Mutating a nanobody against a restriction-modification specificity subunit

The starting design is a 121-residue nanobody that lies along a helical stretch of its target, the specificity subunit S of a type I restriction-modification system from Limosilactobacillus reuteri. The structures here are computed, and so is every verdict on whether a mutation helps, hurts or preserves binding.

Target sequence: MSSHLNGNLSNITIITSGKRPKKKFDNKSSVAKYPIVGASKIMGYTDRYLYNESILTTGRVGTHGVIQRFRKPVWVSDNSFVFKTEHEDYLFEILNNWIKYSALNRGSTQPLITQTDLKNIDIYVPTKEEFYHFESVVTPLTDQQFSLISENDNLKKAKAALLSKLF

Starting nanobody: QVQLVESGGGSVQAGGSLRLSCAASGVTISTSAMGWFRQAPGKQREFVAAIGRGGRYLYYADSVKGRFTITRDNAKNTMYLQMDSLKPEDTAVYYCNAIVVLAPGGAAEYWGQGTQVTVSS

Predicted structure:
Amino acid sequence: MSSHLNGNLSNITIITSGKRPKKKFDNKSSVAKYPIVGASKIMGYTDRYLYNESILTTGRVGTHGVIQRFRKPVWVSDNSFVFKTEHEDYLFEILNNWIKYSALNRGSTQPLITQTDLKNIDIYVPTKEEFYHFESVVTPLTDQQFSLISENDNLKKAKAALLSKLF
Amino acid sequence: QVQLVESGGGSVQAGGSLRLSCAASGVTISTSAMGWFRQAPGKQREFVAAIGRGGRYLYYADSVKGRFTITRDNAKNTMYLQMDSLKPEDTAVYYCNAIVVLAPGGAAEYWGQGTQVTVSS
Repeated sequence: MSSHLNGNLSNITIITSGKRPKKKFDNKSSVAKYPIVGASKIMGYTDRYLYNESILTTGRVGTHGVIQRFRKPVWVSDNSFVFKTEHEDYLFEILNNWIKYSALNRGSTQPLITQTDLKNIDIYVPTKEEFYHFESVVTPLTDQQFSLISENDNLKKAKAALLSKLF
Repeated sequence: QVQLVESGGGSVQAGGSLRLSCAASGVTISTSAMGWFRQAPGKQREFVAAIGRGGRYLYYADSVKGRFTITRDNAKNTMYLQMDSLKPEDTAVYYCNAIVVLAPGGAAEYWGQGTQVTVSS
């Protein structure tokens, strides 16, 4: 429905920048267990994490508007923002569907968005009841999506292993 | 079938306390979102408090925060609303609510019959 803008992005989320990793490896291994999150994709692996909690990320420098979700330990690079919120499913919809990232870009040669510009984006901030209804429906679906993705990955690995034995 | 049955309502003087119960059947409360709403005469039903699936997220209307506490007992399949420092403005019929996600991709909302809370000055 039509909603008036009654707040800004910082009302529903903490926004921080990632940090440059001290070590970066191309592949996951016993000494490089944790993904390094870049602006739009995983950019390598490292030996420690910055976050071991549910977070969203998007690019600060370079590619903008790709919203990534992580629920396992990761390192987030300094070219990305990290969003921590009690309303992750709502924030995900806002970040994916309501923000014109091109209007926020301050870089001409290298795309760049500032933390201040993100924090000040006008949004509709739901009431407690609206959050209750929205999240009660959406959060179980999001949880199921993560579970199904993990199950599909495991099934793909099992199928590939079985086929390699047969052929 | 899902049924929600409220109890624990009654009359109390301002400053007093009451504890409401919502006994659920046909649904497991630990995997459901559950809440309390209230409706005073001549007013629209308003949100009071809720507890999200798994019990991690609690929601309170500003008018009751700090005075009301929502909890649940998974073994008894019952949600509670502890109401302290009651005010005449809390006088209403209180309703239990549950939101149950039905696979695949559907959700159903259930309501109890309500229990009267009257706070006299």

Numbering runs sequentially along each chain and follows no antibody scheme. The nanobody's A33, F37, F47, A50, Y59 and I99 surround the target's Y132, which also hydrogen bonds to the nanobody's N97 and G35 backbone. Along the helix, the nanobody's D62 pairs with target K128, its E109 hydrogen bonds to target H133, and its V101 rests on target P140.

Each mutant is built from, and compared with, the best design so far, called the template.

Q: R53, in the nanobody's CDR2, rests against the target's P140. What does R53→Y do?

A: Predicted affinity is higher, and this mutant becomes the template. Y53 lies across the target's T139, P140 and D143, probably because a flat ring covers this patch better than a flexible arginine. Elsewhere, the nanobody's Y57 gains a hydrogen bond to the backbone of target E86, and its V101 reaches target V137.

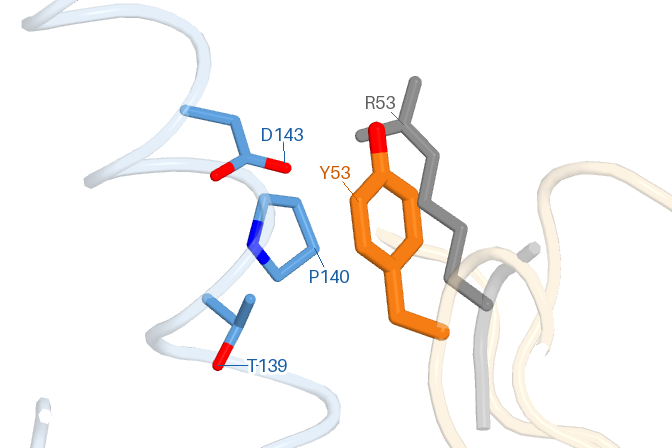
R53→Y beside target T139, P140 and D143, with the old side chain gray, the new one orange and the target's residues blue. The close-ups each come from a single predicted structure, whose polar contacts are dashed; a bond that most other predictions lack is treated as absent in the text.

Q: I99 in CDR3 touches the target's Y132, H133 and S136. How does I99→V fare?

A: It is predicted to be tolerated, and the template stays. Valine, one carbon shorter, keeps Y132 and S136 but lets go of H133, so that particular contact seems dispensable.

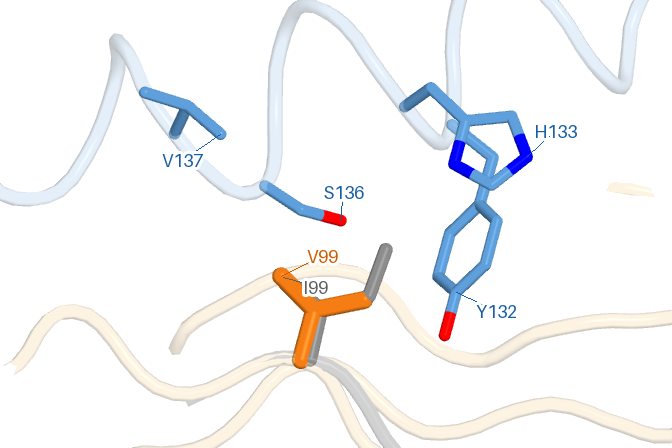
I99→V with target Y132, H133, S136 and V137.

Q: E109 in CDR3 hydrogen bonds to the target's H133. What happens with E109→H?

A: The modelled interaction gets much weaker. H109 only grazes H133, and although the nanobody's Y59 now packs against target E135, the contacts with target V137 and the E86 backbone disappear. A negatively charged hydrogen bond acceptor likely suits H133 better than another histidine does.

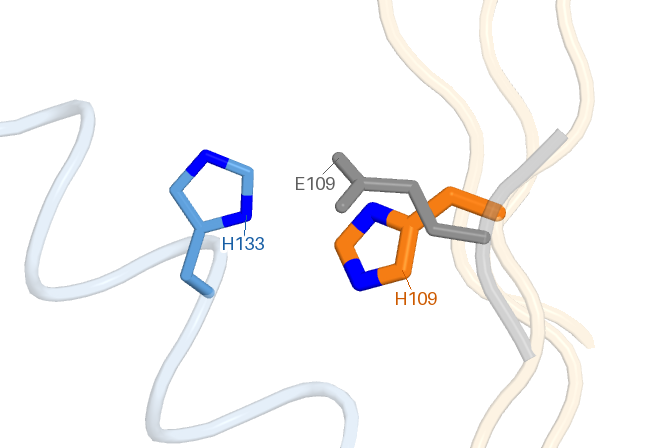
E109→H next to target H133.

Q: What about S30→N, Y53→R, Y57→R and A107→S together? S30 in CDR1 has no lasting contact, and A107 in CDR3 brushes target V137. In CDR2, Y53 covers target T139, P140 and D143, while Y57 touches target E86 and bonds to its backbone.

A: The score barely moves, so none is kept. R57 preserves the E86 contacts and adds salt bridges to target E86 and E135, whereas R53 falls back to P140 alone. N30 and S107 behave like their predecessors. A gain at 57 may offset a loss at 53, though this mutant cannot separate them.

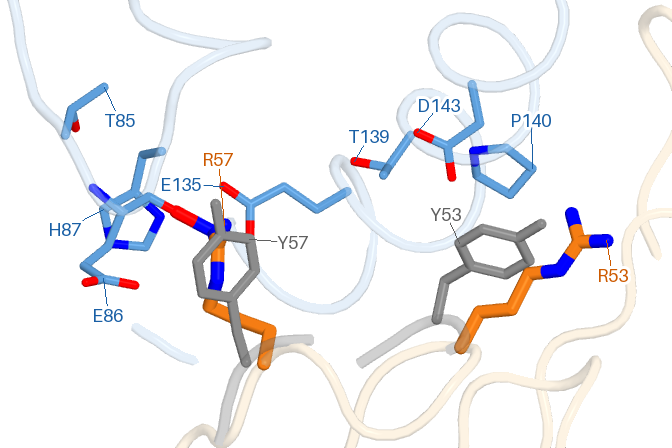
Y57→R and Y53→R with target E86, E135, T139, P140 and D143.

Q: A33 in CDR1 sits against the target's Y132 and S136. What comes of A33→G?

A: Predicted affinity is about the same, and alanine stays. The methyl group's packing is lost, but the backbone at nanobody positions 33 and 34 now hydrogen bonds to Y132, which may compensate.

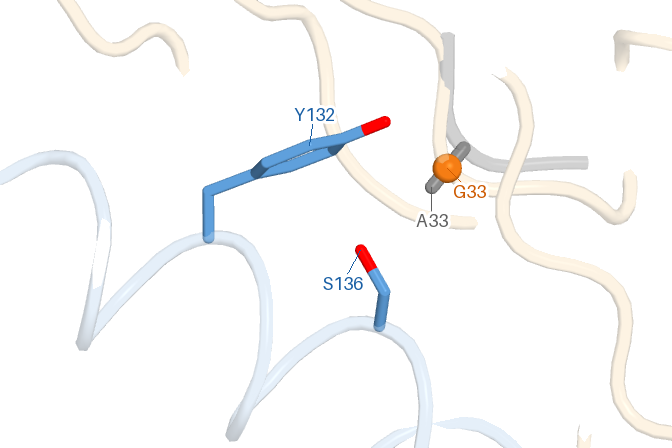
A33→G near target Y132 and S136.

Q: N97 in CDR3 hydrogen bonds to the target's Y132. How does N97→W turn out?

A: It is predicted to be severely damaging. The nanobody no longer has a reliable modelled placement, so there are no new contacts to read. Tryptophan is probably too large for the crowded space around Y132, and it removes the asparagine amide that made the bond.

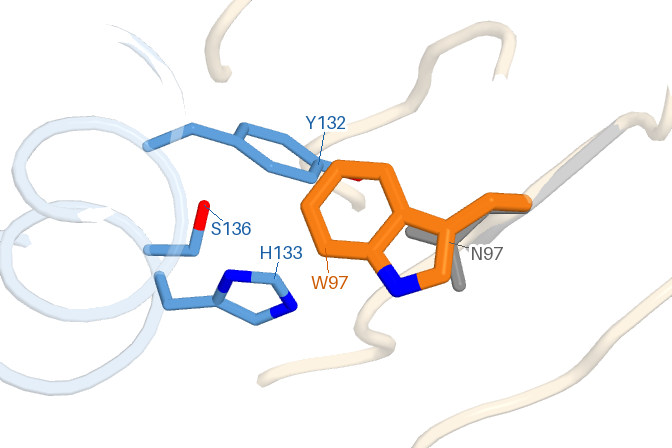
N97→W, laid onto the template's pose, with target Y132, H133 and S136.

Q: In CDR2, A50 rests on target Y132 and I51 grazes it. R56 forms a salt bridge with target D143 but lies near the like-charged target R71, and Y57 contacts target E86. What do A50→G, I51→A, R56→L and Y57→H do together?

A: The set is predicted to be tolerated but is not adopted. G50 and A51 hardly reach Y132, L56 makes no lasting contact, and H57 touches E86 without the backbone bond. Y53 also slips off target T139. Relief from the repulsion with R71 might balance these losses, but the contacts do not settle it.

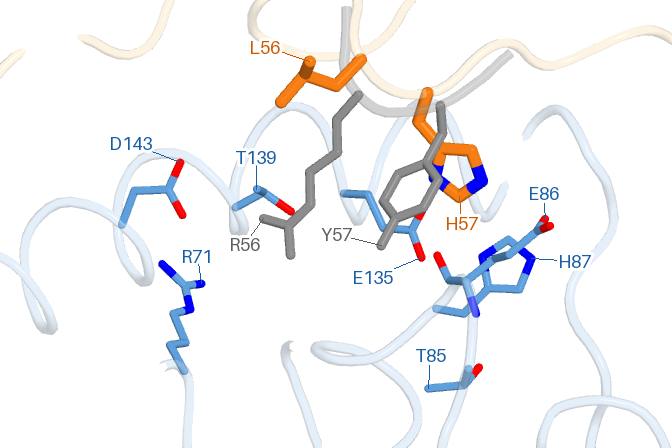
Y57→H and R56→L with target R71, E86, E135 and D143.

Q: Back at A33, which lies against target Y132 and S136, what is the effect of A33→Y?

A: This mutant is inferior by the score, despite looking well connected. Y33 touches the target's Y132, E135 and S136 and bonds to Y132 through its backbone, while Y53 gains a hydrogen bond to target D143. The nanobody's F37 loses target H133, but that also happens with the harmless glycine. A bulky ring may simply strain the fit.

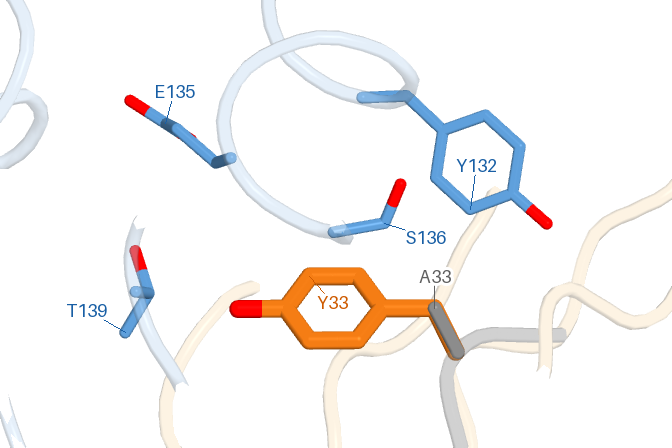
A33→Y with target Y132, E135, S136 and T139.

Q: G35 in CDR1 and N97 in CDR3 both bond to target Y132, I99 touches it along with H133 and S136, and Y53 covers the patch around target P140. What follows from G35→K, Y53→R, N97→L and I99→L?

A: Together they are predicted to destabilize the complex greatly, and no dependable binding geometry emerges. Lysine adds a long, charged side chain close to Y132, and leucine at 97 cannot make asparagine's hydrogen bond. Both are plausible causes, but neither can be singled out.

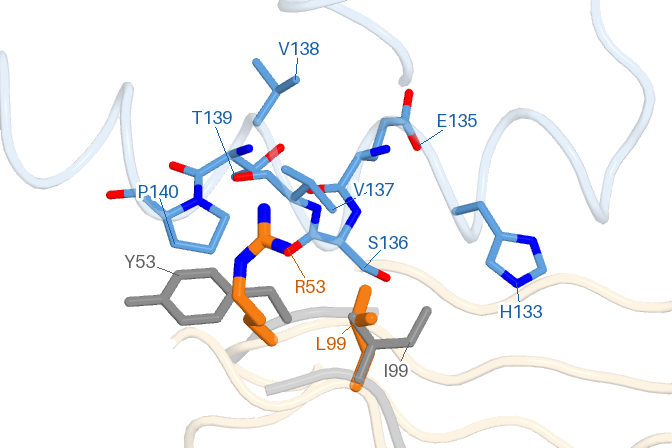
Y53→R and I99→L, laid onto the template's pose, with target H133, S136, V137, T139 and P140.

Q: S30 in CDR1 makes no lasting contact with the target. What does S30→N do alone?

A: The modelled interaction is essentially unchanged, and serine stays. Asparagine finds no partner either, as might be expected from exchanging small polar residues away from the interface.

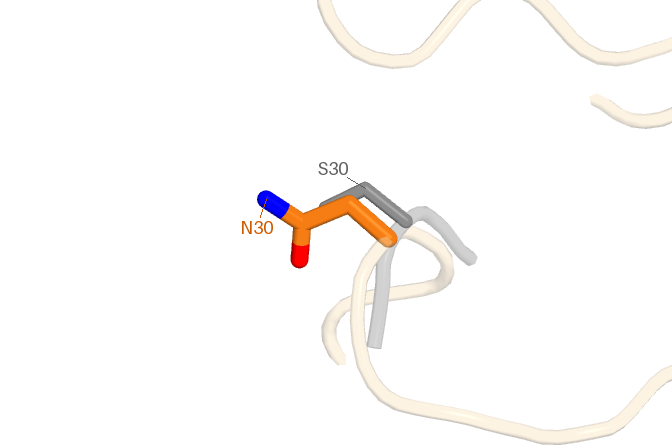
S30→N, with no target residue close enough to be drawn.

Q: Y59 in CDR2 packs against target F131 and Y132 and hydrogen bonds to E135. In CDR3, N97 bonds to target Y132, I99 touches Y132, H133 and S136, and V101 rests on V137 and P140. How do Y59→D, N97→M, I99→Y and V101→I fare?

A: Predicted affinity is far lower, and the nanobody's position becomes uncertain. D59 would replace a ring with a negative charge near the acidic E135, while M97 and Y99 would add bulk beside Y132. Any of these could contribute.

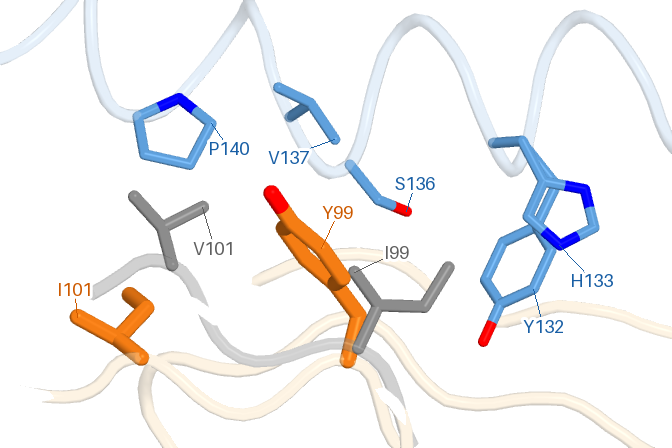
I99→Y and V101→I, laid onto the template's pose, with target Y132, H133, S136, V137 and P140.

Q: I29 in CDR1 has no regular partner on the target. What about I29→V?

A: It scores level with the template, which is retained. V29 also stays clear of the target, and a new contact between the nanobody's R56 and target T139 brings no evident benefit.

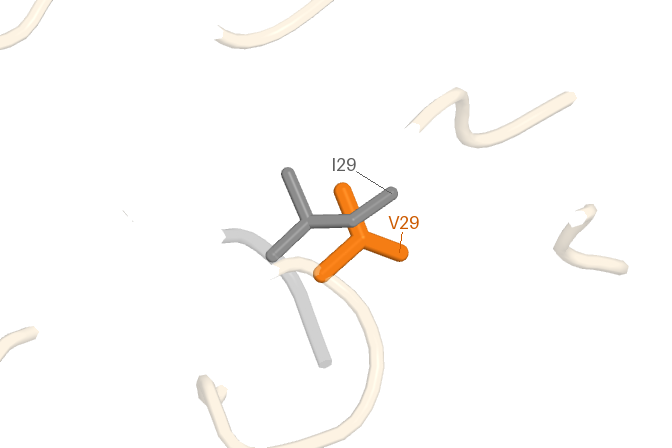
I29→V, with no target residue near enough to appear.

Q: Y57 in CDR2 leans on the target's E86 and hydrogen bonds to its backbone. What does Y57→K do?

A: The modelled interaction gets stronger, and the mutant becomes the new template. K57 keeps the backbone bond and forms a salt bridge with target E135. A positive charge seems well suited to a spot flanked by glutamates. That also fits the idea that R57 earlier made up for the loss of Y53.

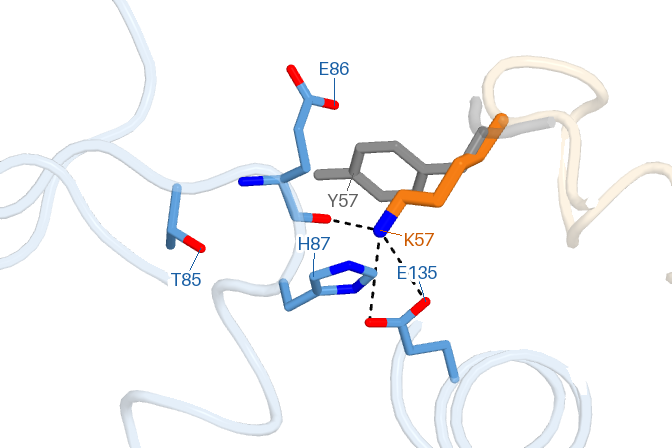
Y57→K with target T85, E86, H87 and E135.

Q: A33 still rests on target Y132 and S136. How does A33→S compare?

A: It is predicted to be neutral, so the template is unchanged. Serine keeps both contacts and adds a hydrogen bond to S136. The bond may only repay the cost of taking a hydroxyl group out of water.

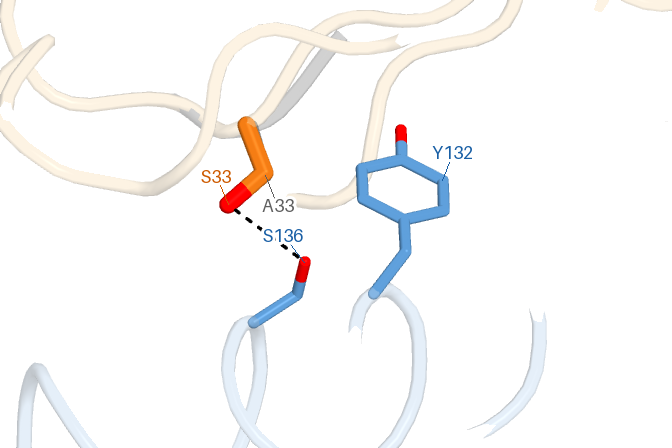
A33→S beside target Y132 and S136.

Q: A33 and A50 both touch target Y132, R56 pairs with target D143, and E109 bonds to target H133. What happens with A33→V, A50→M, R56→Y and E109→S?

A: The mutant is far inferior by the score, with no trustworthy arrangement of the two proteins. It enlarges the side chains at 33 and 50, next to Y132, and removes the charged partners of D143 and H133. Crowding and the loss of E109 are reasonable suspects given the earlier single mutations, but neither is isolated here.

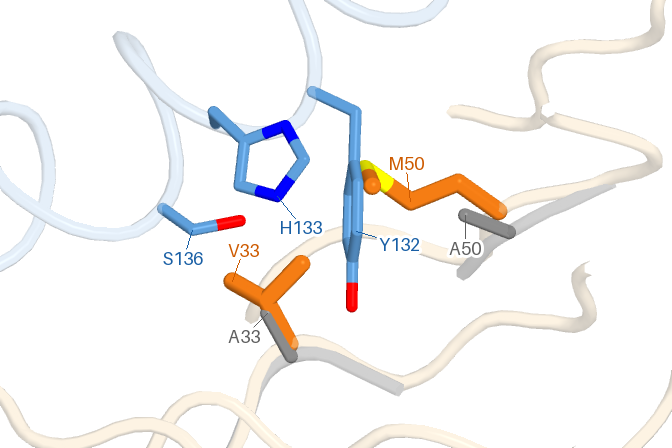
A33→V and A50→M, laid onto the template's pose, with target Y132, H133 and S136.

Q: G52 in CDR2 has no side chain and no lasting target contact. What comes of G52→L?

A: Predicted affinity holds steady, and glycine stays. L52 packs against the target's Y132 and E135, and the nanobody's Y59 picks up target H87 and K128. There appears to be room for leucine, though the contacts do not explain why filling it earns nothing.

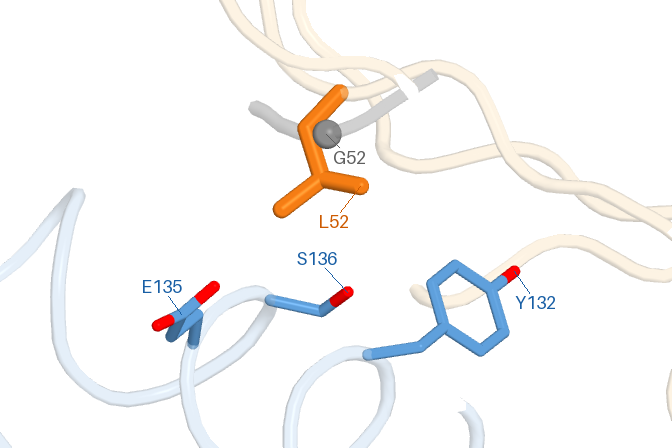
G52→L with target Y132, E135 and S136.

Q: What if I29→V, A33→S, G52→L and A98→G are combined? Of the old residues, only A33 regularly touches the target, at Y132 and S136. A98 lies in CDR3, between N97 and I99.

A: The combination is predicted to be advantageous, and all four mutations enter the template. S33 hydrogen bonds to target S136, L52 packs against Y132 and E135, G98 grazes Y132, and V29 stays away. The nanobody's Y53 gains packing on target D143, and its Y59 bonds to target H87. The first three mutations were each neutral alone, and A98→G has no separate test. Small effects may add up, or glycine may help the loops settle.

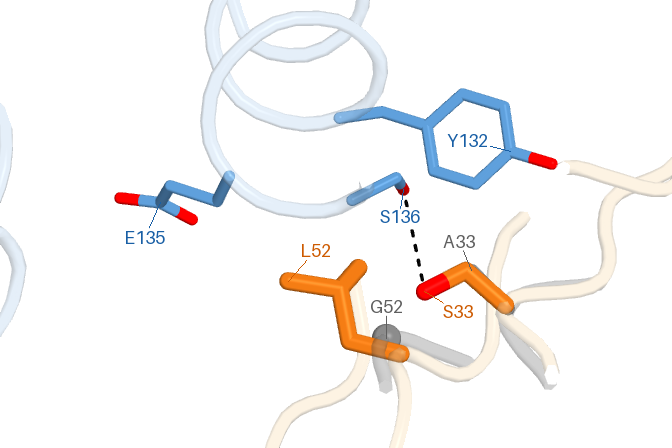
A33→S and G52→L with target Y132, E135 and S136.

Q: N97 still hydrogen bonds to the target's Y132. What does N97→F do?

A: It is predicted to destabilize the complex sharply. F97 packs against target Y132 and H133, but it cannot make the hydrogen bond. Although S33 gains contacts with Y132, that residue loses its bond to the nanobody's G35 backbone and its packing with F37. The ring probably disturbs how Y132 is seated, consistent with the poor showing of every mutant carrying a larger, less polar residue at 97.

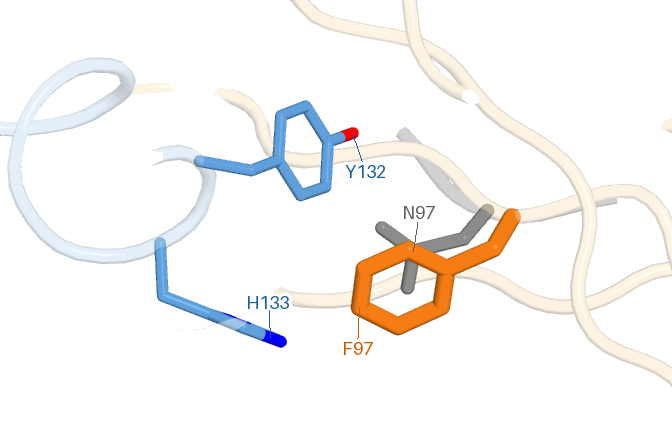
N97→F with target Y132 and H133.

The best design overall carries I29→V, A33→S, G52→L, R53→Y, Y57→K and A98→G. It is far superior to the starting nanobody by the score, and its interface is predicted with confidence.

Final nanobody: QVQLVESGGGSVQAGGSLRLSCAASGVTVSTSSMGWFRQAPGKQREFVAAILYGGRKLYYADSVKGRFTITRDNAKNTMYLQMDSLKPEDTAVYYCNGIVVLAPGGAAEYWGQGTQVTVSS

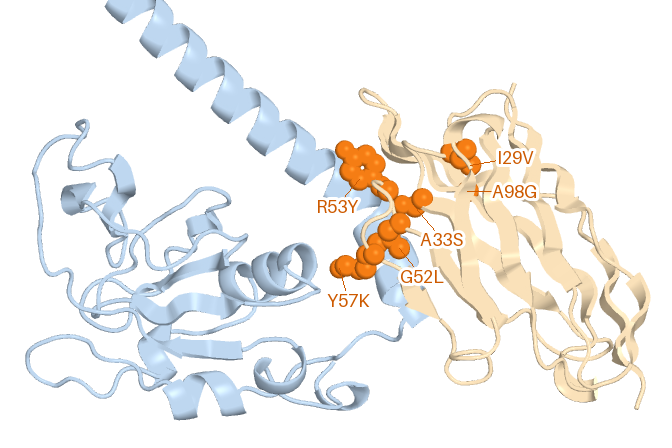
The whole final complex, with the target pale blue, the nanobody pale orange and the side chains that differ from the start as orange spheres.

The predictions favor a binder built around the target's Y132. Nanobody F37, F47, A50, L52, Y59 and I99 enclose it, while N97 and the G35 backbone supply hydrogen bonds. Position 97 does best as asparagine, 33 should stay small, and 99 accepts isoleucine or valine.

Around that core, the models prefer glutamate at 109 for target H133, tyrosine at 53 over T139, P140 and D143, and lysine at 57 between E86 and E135. The nanobody's V101 covers target V137, P140 and L141, and its D62 pairs with K128, though neither is tested alone. The changes to avoid are large side chains at 33 or 97 and giving up E109's bond to H133, since extra packing does not make up for them in these predictions.